# Reading a mixed greasy and charged surface: a helical binder on a CBS domain-containing protein

## The site and its chemical problem

The target is a CBS domain-containing protein from Gammaproteobacteria. Its site poses a mixed problem. L131, L134, A158, I161, A162 and L165 offer a greasy surface, but charge surrounds it: D27, D82, E88 and D168 are acidic, while R135 and R173 are basic. A binder has to cover the greasy part without leaving those charges unanswered.

The binder is a 65-residue minibinder, and its helix 2 supplies most of the contacts. Structures and binding verdicts alike come from computation here, not from experiments. Each variant is compared with the reference, meaning the best design so far, and replaces it only when predicted to be better.

Target: MKQFSLYDADRVDQLVRPAYFEQLSGDSSAMVVFTDFRVYEPLVIDGTTTAIETENMMKRSHVRLKLVIDSQGSFQGVIALDDLSNSEVIKKVAEGYNREELQVADMMRKRQDLKVFDFHELETMTVSDVLEVLRQYGHQHCLVVEREHHQIRGVISASDIARKLKMDISIQRPPKFAELYLSSLHR

Starting design, the first reference: SIEEQLDKFTKEELQEFEFILIEKIFEGRREVPVTEDNYDEFIEKAARKALAEAKEAIKKRRAAQ

Folding the sequences together gives this model.
């Protein structure tokens, strides 16, 4: 009869991390920084949620982007934390909106106004290619769609690339300066 | 400090700073390995370059409009 034991954790203070973690570079495949919705649940919000409540939720959970859906689950647009800033709210109030009644649907970037990556084209791109496209069009986040199936496959963003780069640097040494500078972009 | 200057950046400048910082980190790591001895200097140099270039890039973009 086999017997198994537990041992004291004393002097065991090192964490092992996945062996698959690679050093990220501009030449890396864009698929390395792609958030695949087949693997990761998309972060969604109902368009009737108030802007104030939404900003509070996103700040507390450190979420920068949510996909906006209607009551039927149909995709309506995207809401970034930057879209909920005081300056954006002031613009809406100047148009006659009541600040307390502003909804995500009032503040969001609407589906018909979005530019998106094609999933199959993304499979051929590098991280540097993605960054250049994002920079040229002034978007920090961009959806990835499989156009032939009318499916939103995921999202890619400058912020996620920066976050993965911070993790790559952290593996080489404890985080310090890079976390300070990169994280200041998320305030 | 760099953080104090970033607090004064517009949304556009912060977005541009992020793109340029990533680029400077990639570029610098290609040329010189990042080590424990040079880490703080490496990141500060990249951040200072990105800060200056972000302001100039937005200034040029607005002037072209």
């Amino acid at each position: 009869m086999k017997q198994f034991s537990l041992y004291d954790a004393d002097r065991v203070d090192q964490l092992v991390r996945p062996a698959y973690f690679e050093q990220l570079s501009g030449d890396s495949s864009a698929m390395v920084v792609f958030t695949d919705f087949r693997v990761y649940e998309p972060l969604v919000i109902d368009g009737t949620t108030t802007a104030i409540e939404t900003e509070n939720m996103m700040k507390r959970s450190h979420v920068r982007l949510k996909l906006v859906i209607d009551s039927q689950g149909s995709f309506q647009g995207v809401i970034a934390l930057d879209d909920l800033s005081n300056s954006e709210v002031i613009k809406k109030v100047a148009e006659g909106y009541n600040r307390e009644e502003l909804q995500v649907a009032d503040m969001m970037r609407k589906r018909q106004d979005l530019k998106v990556f094609d999933f199959h084209e993304l499979e051929t791109m590098t991280v540097s290619d993605v960054l250049e496209v994002l920079r040229q069009y002034g978007h920090q986040h961009c959806l990835v769609v499989e156009r032939e199936h009318h499916q939103i496959r995921g999202v890619i963003s400058a912020s996620d690339i920066a976050r993965k780069l911070k993790m790559d640097i952290s593996i080489q040494r404890p985080p310090k300066f890079a976390e300070l500078y990169l994280s200041s972009l998320h305030r | 400090s760099i953080e104090e200057q970033l607090d004064k950046f517009t949304k556009e400048e912060l977005q541009e700073f992020e793109f340029i910082l990533i680029e400077k980190i990639f570029e610098g790591r290609r040329e010189v390995p990042v080590t424990e001895d040079n880490y703080d200097e490496f990141i500060e140099k990249a951040a200072r370059k990105a800060l200056a270039e972000a302001k100039e890039a937005i200034k040029k973009r607005r002037a072209a409009q």

## Charged and aromatic positions on the three helices

What happens when D7K + E16L changes one acidic residue on helix 1 to a basic one, and another on helix 2 to a greasy one?

Result: the variant is a poorer predicted binder, so the reference stays. In the reference, binder D7 forms a salt bridge with target R187, and E16 forms one with R135. The altered binder has no reliably modelled placement, so its new contacts cannot be read. A likely reason is charge: K7 would repel R187, and L16 cannot pair with R135. The two effects are not separated.

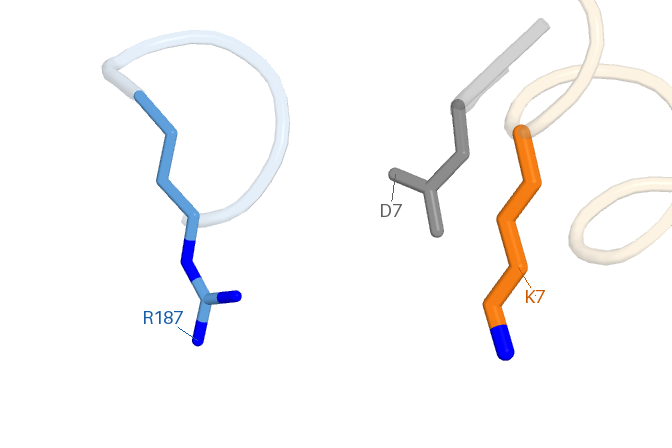
Close-up of D7K near target residue R187, with the old side chain in gray, the new one in orange and the target in blue. Each close-up shows one of several predicted models, with close polar atoms joined by dashes; only those that persist from model to model count as bonds in the text.

Does L21F + Y39D, one edit on helix 2 and one on helix 3, change the outlook?

Result: this pair is expected to hurt, and the reference is kept. L21 has no steady target contact to lose. Y39 packs against target I169 and R173. The variant's pose is too uncertain to show what replaces that. Aspartate could in principle attract R173, but it is small and charged, so it probably serves I169 less well than tyrosine. The share owed to L21F is unknown.

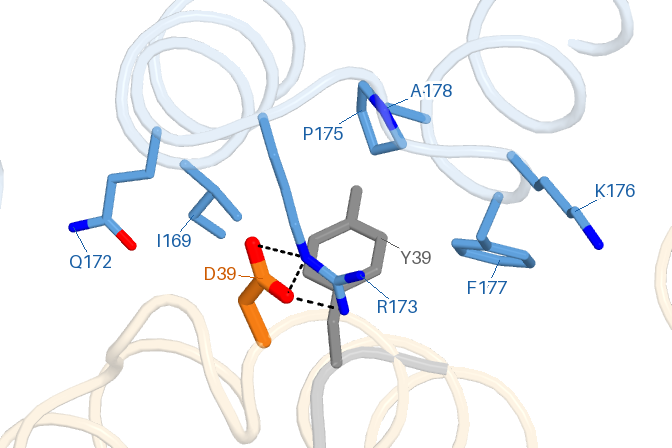
Close-up of Y39D, with target residues I169, R173, K176 and F177 among those drawn.

R29K is a single edit on helix 2 that keeps the positive charge. Is the charge enough?

Result: apparently not, since R29K is predicted to be deleterious and is not carried forward. R29 packs on target Q23, its side chain hydrogen-bonds to the backbone of L24, and it forms a salt bridge with D168. No dependable pose emerges for K29. Lysine has fewer hydrogen-bonding groups than arginine, so it may be unable to keep all of these interactions at once.

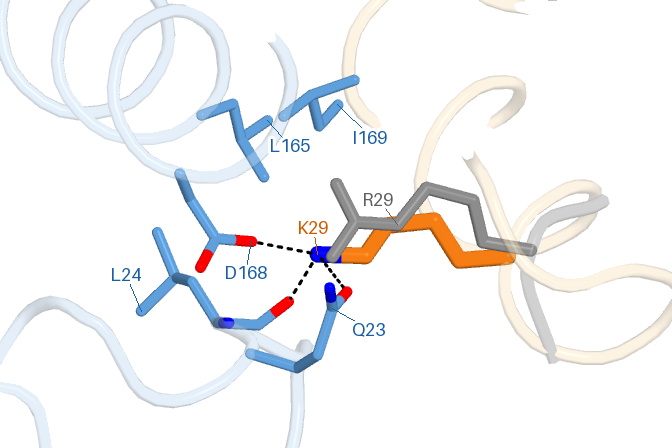
Close-up of R29K, with target residues Q23, L24, L165, D168 and I169.

E16D + F17Y makes two conservative edits side by side on helix 2. Does either small change matter?

Result: together they make a poorer predicted binder, and the reference is unchanged. E16 holds the salt bridge to target R135, while F17 has no steady target contact. The model gives no trustworthy view of the new side chains. Aspartate keeps the charge but is shorter, so it may reach R135 less well. The pair does not reveal which edit costs more.

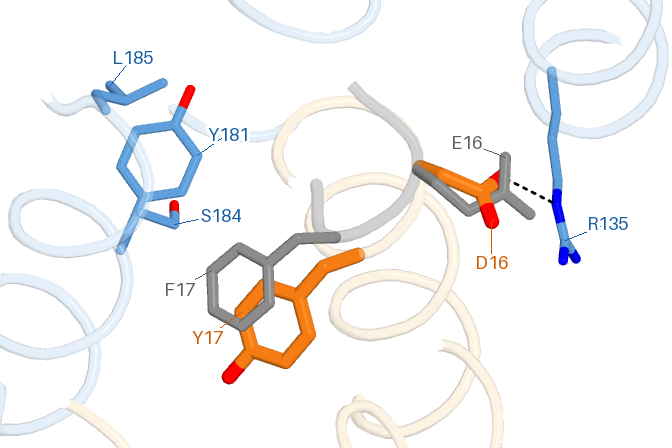
Close-up of E16D and F17Y, with target residues R135, Y181, S184 and L185.

## The helix 2 face

Q15Y + E23M + F26M + R29M places four larger or greasier side chains, three of them methionines, along helix 2. Does the exchange pay?

Result: the variant is predicted to be neutral, and the reference stays. Y15 hydrogen-bonds to target D82 and packs on D82 and Q140, where Q15 touched only Q140. M23 gives up a salt bridge with R135 for packing on L131. M26 keeps S25, G26, V127 and L165 but loses L24. M29 keeps only Q23, without the L24 hydrogen bond or the D168 salt bridge. Elsewhere, K11 pairs with E88 and E53 with R135, while E18, F19 and I22 lose contacts with A158, L131 and I161 respectively. Gains and losses plausibly cancel.

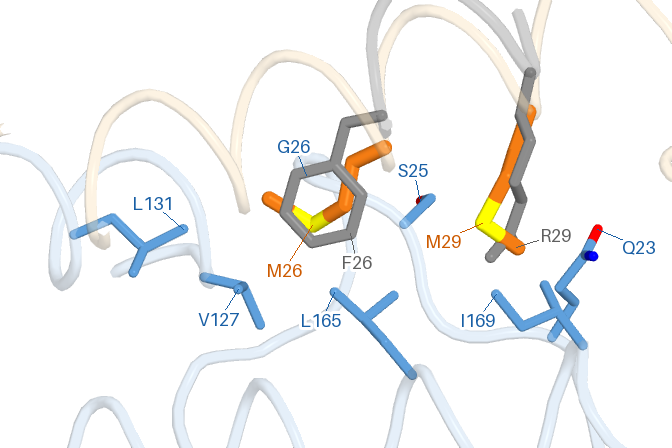
Close-up of F26M and R29M, with target residues Q23, S25, G26, V127, L131, L165 and I169.

E18Q + E23L + F26L + A54L removes two negative charges and an aromatic ring from helix 2, and enlarges a residue on helix 3. Which way does this go?

Result: the variant is a better predicted binder, and all four edits enter the reference. Q18 hydrogen-bonds to target Q140, replacing E18's contacts with A158 and S159. L23 trades a salt bridge with R135 for packing on S128 and L131, and E53 now pairs with R135 instead. L26 keeps L24, S25, G26 and L165 but gives up V127. A54 and L54 both lack steady target contact. The binder's pose shifts: R29 gains L165, while K11, F19 and I22 lose D82, L131 and I161. Leucine at 23 suits greasy L131, which may contribute, but no single edit can take the credit.

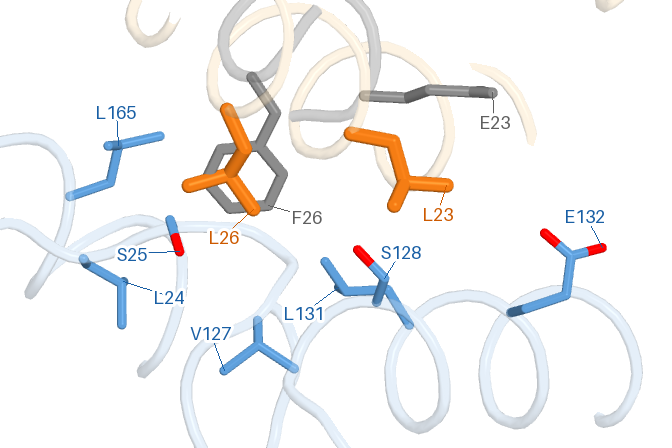
Close-up of F26L and E23L, with target residues L24, S25, V127, S128, L131, E132 and L165.

R30K swaps one basic side chain for another on helix 2. Should that register at all?

Result: yes, the edit is predicted to be beneficial, and K30 joins the reference. Both R30 and K30 form a salt bridge with target D27, so the direct contact does not explain the gain. New contacts appear elsewhere, from E3 to Y181 and from L21 to L182, but whether they cause the improvement is unclear.

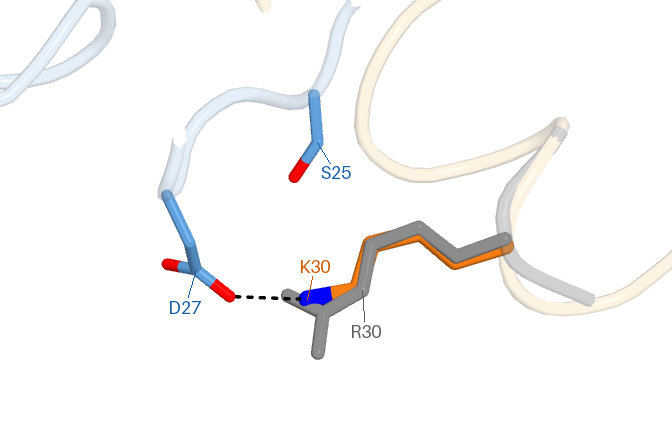
Close-up of R30K, with target residues S25 and D27.

F19I replaces an aromatic side chain with a smaller greasy one, also on helix 2. Does less bulk help or hurt?

Result: F19I is expected to help, and it is carried forward. F19 packs on target L134, R135, Q140 and A158. I19 keeps all of these except Q140 and adds L131. Exchanging a polar neighbour for a greasy one suits isoleucine, which may be part of the reason. Q15 also gains a hydrogen bond from its backbone to Q140, while L21 loses L182.

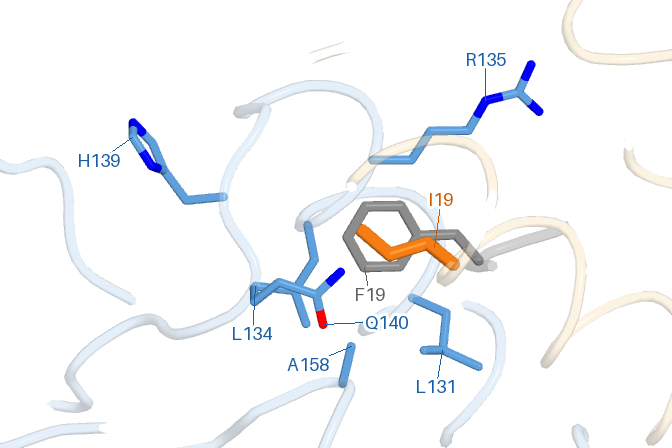
Close-up of F19I, with target residues L131, L134, R135, H139, Q140 and A158.

## Position 26 and its neighbours

L26E puts a negative charge where helix 2 meets target L24, S25 and L165. Can the site accept it?

Result: the edit is predicted to be deleterious, and L26 remains in the reference. E26 packs on S25 and G26, and its side chain hydrogen-bonds to the backbone of G26, but contact with L24 and L165 is gone. The pose shifts, I25 loses L165, and R29 gains a hydrogen bond to the backbone of L165. A charged group is poorly matched to greasy L24 and L165, a likely reason for the loss.

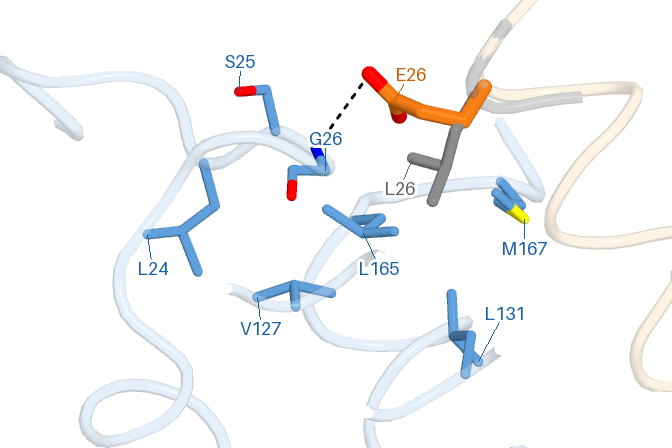
Close-up of L26E, with target residues L24, S25, G26, V127, L131, L165 and M167.

Q18E + L26I restores an acid at 18 and tries a different greasy shape at 26. Is either position that particular?

Result: the pair is a poorer predicted binder, so the reference holds. Q18's hydrogen bond to target Q140 disappears, leaving E18 with only marginal contacts, Q140 and S159 among them. I26 keeps S25 and L165 but loses L24. The pose moves again, and L23 drops S128. These losses fit the outcome, though they cannot be divided between the edits.

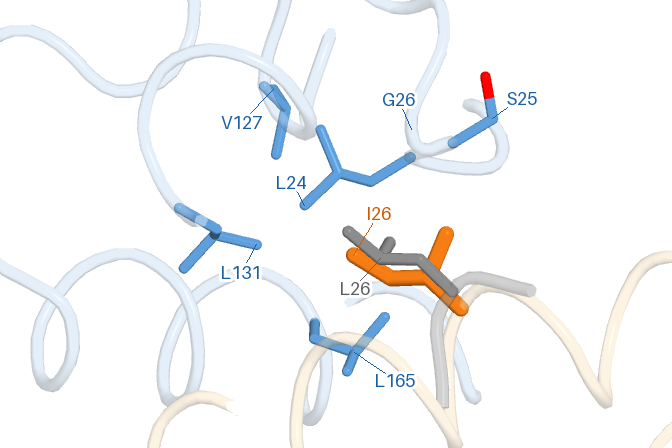
Close-up of L26I, with target residues L24, S25, G26, V127, L131 and L165.

E16W + I22F + L26M + R29H changes four contact positions on helix 2. How much change does the helix tolerate?

Result: this variant is expected to hurt badly, and none of it is kept. In the reference, E16 packs on and pairs with target R135, I22 packs on L131, A158 and A162, L26 packs on L24, S25 and L165, and R29 engages Q23, L24 and D168. No credible pose shows what follows. Tryptophan has no charge to offer R135, and histidine is usually a weaker partner for D168 than arginine; both may matter, but the edits are not separated.

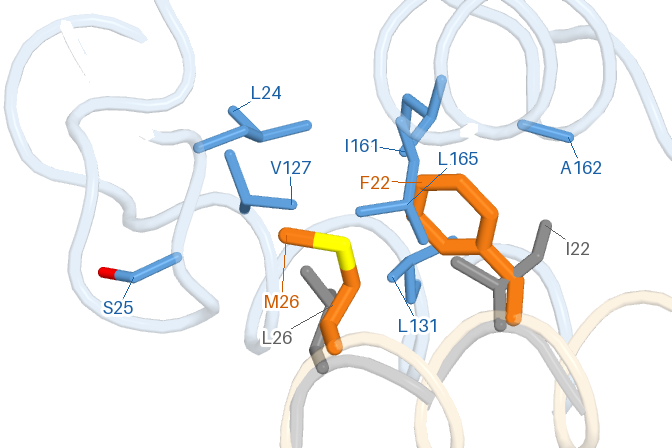
Close-up of I22F and L26M, with the variant laid onto the earlier design's pose, and target residues L24, S25, V127, L131, I161, A162 and L165.

## Around R135 and R173

E16Y + I25V + E36L + E53D spans helices 2 and 3. Can new contacts stand in for the acidic ones?

Result: the variant is a far poorer predicted binder, and the reference is untouched. Y16 still packs on target R135 and hydrogen-bonds to it, but the salt bridge is lost. D53 loses its steady contact with R135 altogether, and I20 no longer packs there. V25 keeps L165 and adds F177, L36 packs on Q172, and Y39 gains K176. Losing both acidic partners of R135 is a plausible cause, though four edits came together.

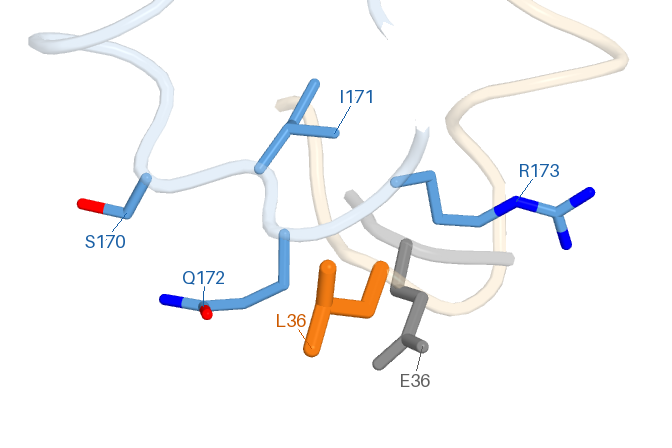
Close-up of E36L, with target residues S170, I171, Q172 and R173.

## Position 26 again, and two quiet positions

L26F brings an aromatic ring back to 26, this time alone. Does the larger side chain earn its place?

Result: L26F is predicted to be neutral, so leucine stays. F26 keeps target L24, S25 and L165 and adds G26 and V127. Q18 also gains A162, and I22 gains I161 and L165. The contacts do not explain why this wider packing brings no predicted benefit.

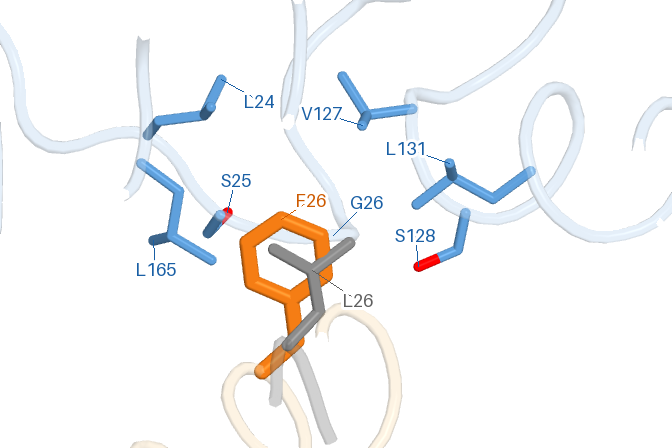
Close-up of L26F, with target residues L24, S25, G26, V127, S128, L131 and L165.

G28A + I43M edits helix 2 and helix 3 at positions without steady target contact. Can such positions matter?

Result: together the edits are predicted to be beneficial, and both enter the reference. A28 still has no steady contact, M43 only grazes target I169, and K11 stops packing on D82. Nothing in these contacts accounts for the gain, nor does the pair show which edit supplies it.

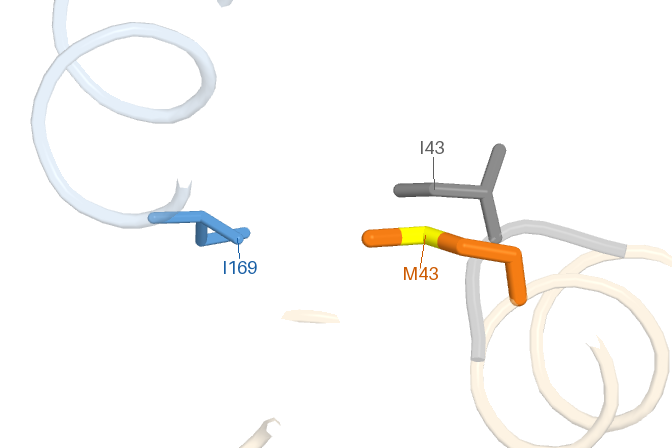
Close-up of I43M, with target residue I169.

## Trimming and swapping side chains across the interface

E16Q + I19V + I20T + E53D makes four modest-looking edits, three on helix 2 and one on helix 3. Do small changes stay small?

Result: no, the variant is a far poorer predicted binder and is dropped. Q16 and T20 keep only faint contact with target R135, and D53 has no steady contact. V19 holds L131 and R135 but loses L134 and A158. M43 gains A178, while V34 loses I169. The loss of both salt bridges to R135 again fits the result, without proving which edit is responsible.

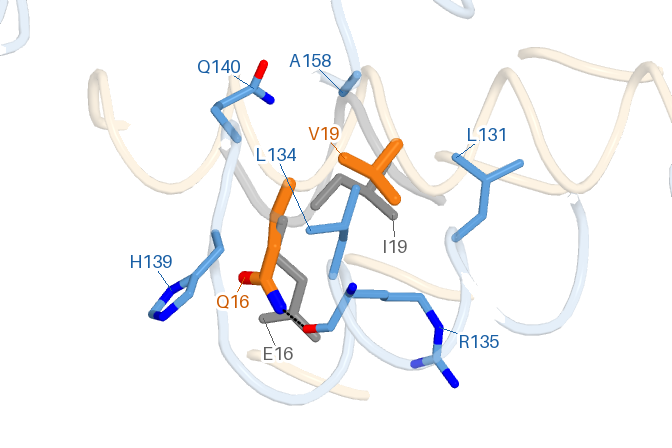
Close-up of I19V and E16Q, with target residues L131, L134, R135, H139, Q140 and A158.

L26M + R29A + E36N + A57V shortens the arginine on helix 2 and alters helix 3. Can contacts with R173 make up for it?

Result: the variant is expected to hurt badly, and the reference stands. A29 has no steady contact, so packing on target Q23 and I169, the hydrogen bond to L24's backbone and the D168 salt bridge all go. M26 loses L24 and gains V127. N36 packs on R173 and hydrogen-bonds to it through both backbone and side chain, and Y39 packs there too. V57 touches R135 as faintly as A57 did, and V34 loses I169. Alanine's lack of charge probably contributes, though R29M, in other company, was neutral.

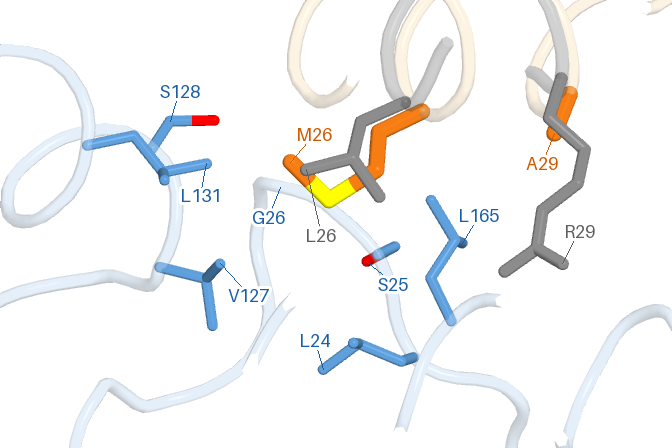
Close-up of L26M and R29A, with target residues L24, S25, G26, V127, S128, L131 and L165.

## The best design

The best predicted design is the G28A + I43M variant, which also carries E18Q, E23L, F26L, A54L, R30K and F19I. It is predicted to be far better than the starting design, with a confidently modelled interface.

Final design: SIEEQLDKFTKEELQEFQIILILKILEARKEVPVTEDNYDEFMEKAARKALAELKEAIKKRRAAQ

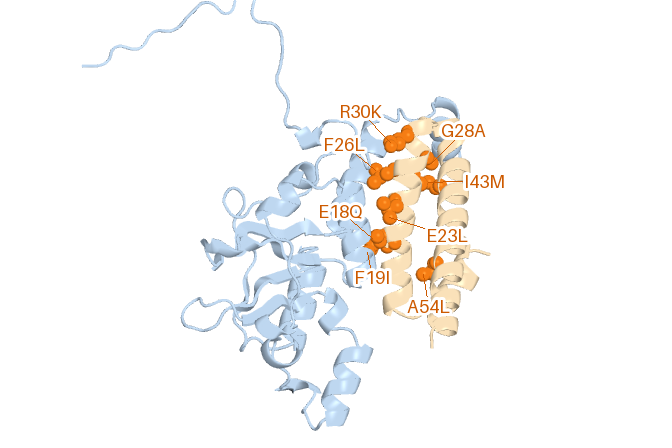
The whole final complex, with the target in pale blue, the binder in pale orange, and the side chains that differ from the start as orange spheres.

## What this target wants from a binder

The predictions favor a helix that is greasy along its centre and carefully charged at its edges. At 19, isoleucine is preferred to phenylalanine, on the evidence of a single edit, and packs on target L131, L134, R135 and A158. At 26, leucine and phenylalanine are about equal, while glutamate alone hurts; isoleucine and methionine were tried only alongside other edits. L23, I22 and I25 extend the greasy contact to L131, A162 and L165, but no variant isolates their value.

R135 appears to want acidic partners. Every variant that changes E16 is predicted to be poorer, and both that shorten E53 are far poorer, though always in combination. Keeping glutamate at both positions is the cautious choice.

On the acidic side, position 29 favors arginine, which reaches Q23, L24 and D168; lysine alone is worse, although methionine was tolerated within one neutral group. At 30, lysine is preferred to arginine, and both pair with D27. Q18, which hydrogen-bonds to Q140, arrived in a beneficial group, and returning it to glutamate was part of a poorer pair.

Best avoided, then, are a charge at 26, loss of the acids facing R135, and several simultaneous changes to contact residues. G28A and I43M add a caution: a predicted gain need not come with a visible new contact.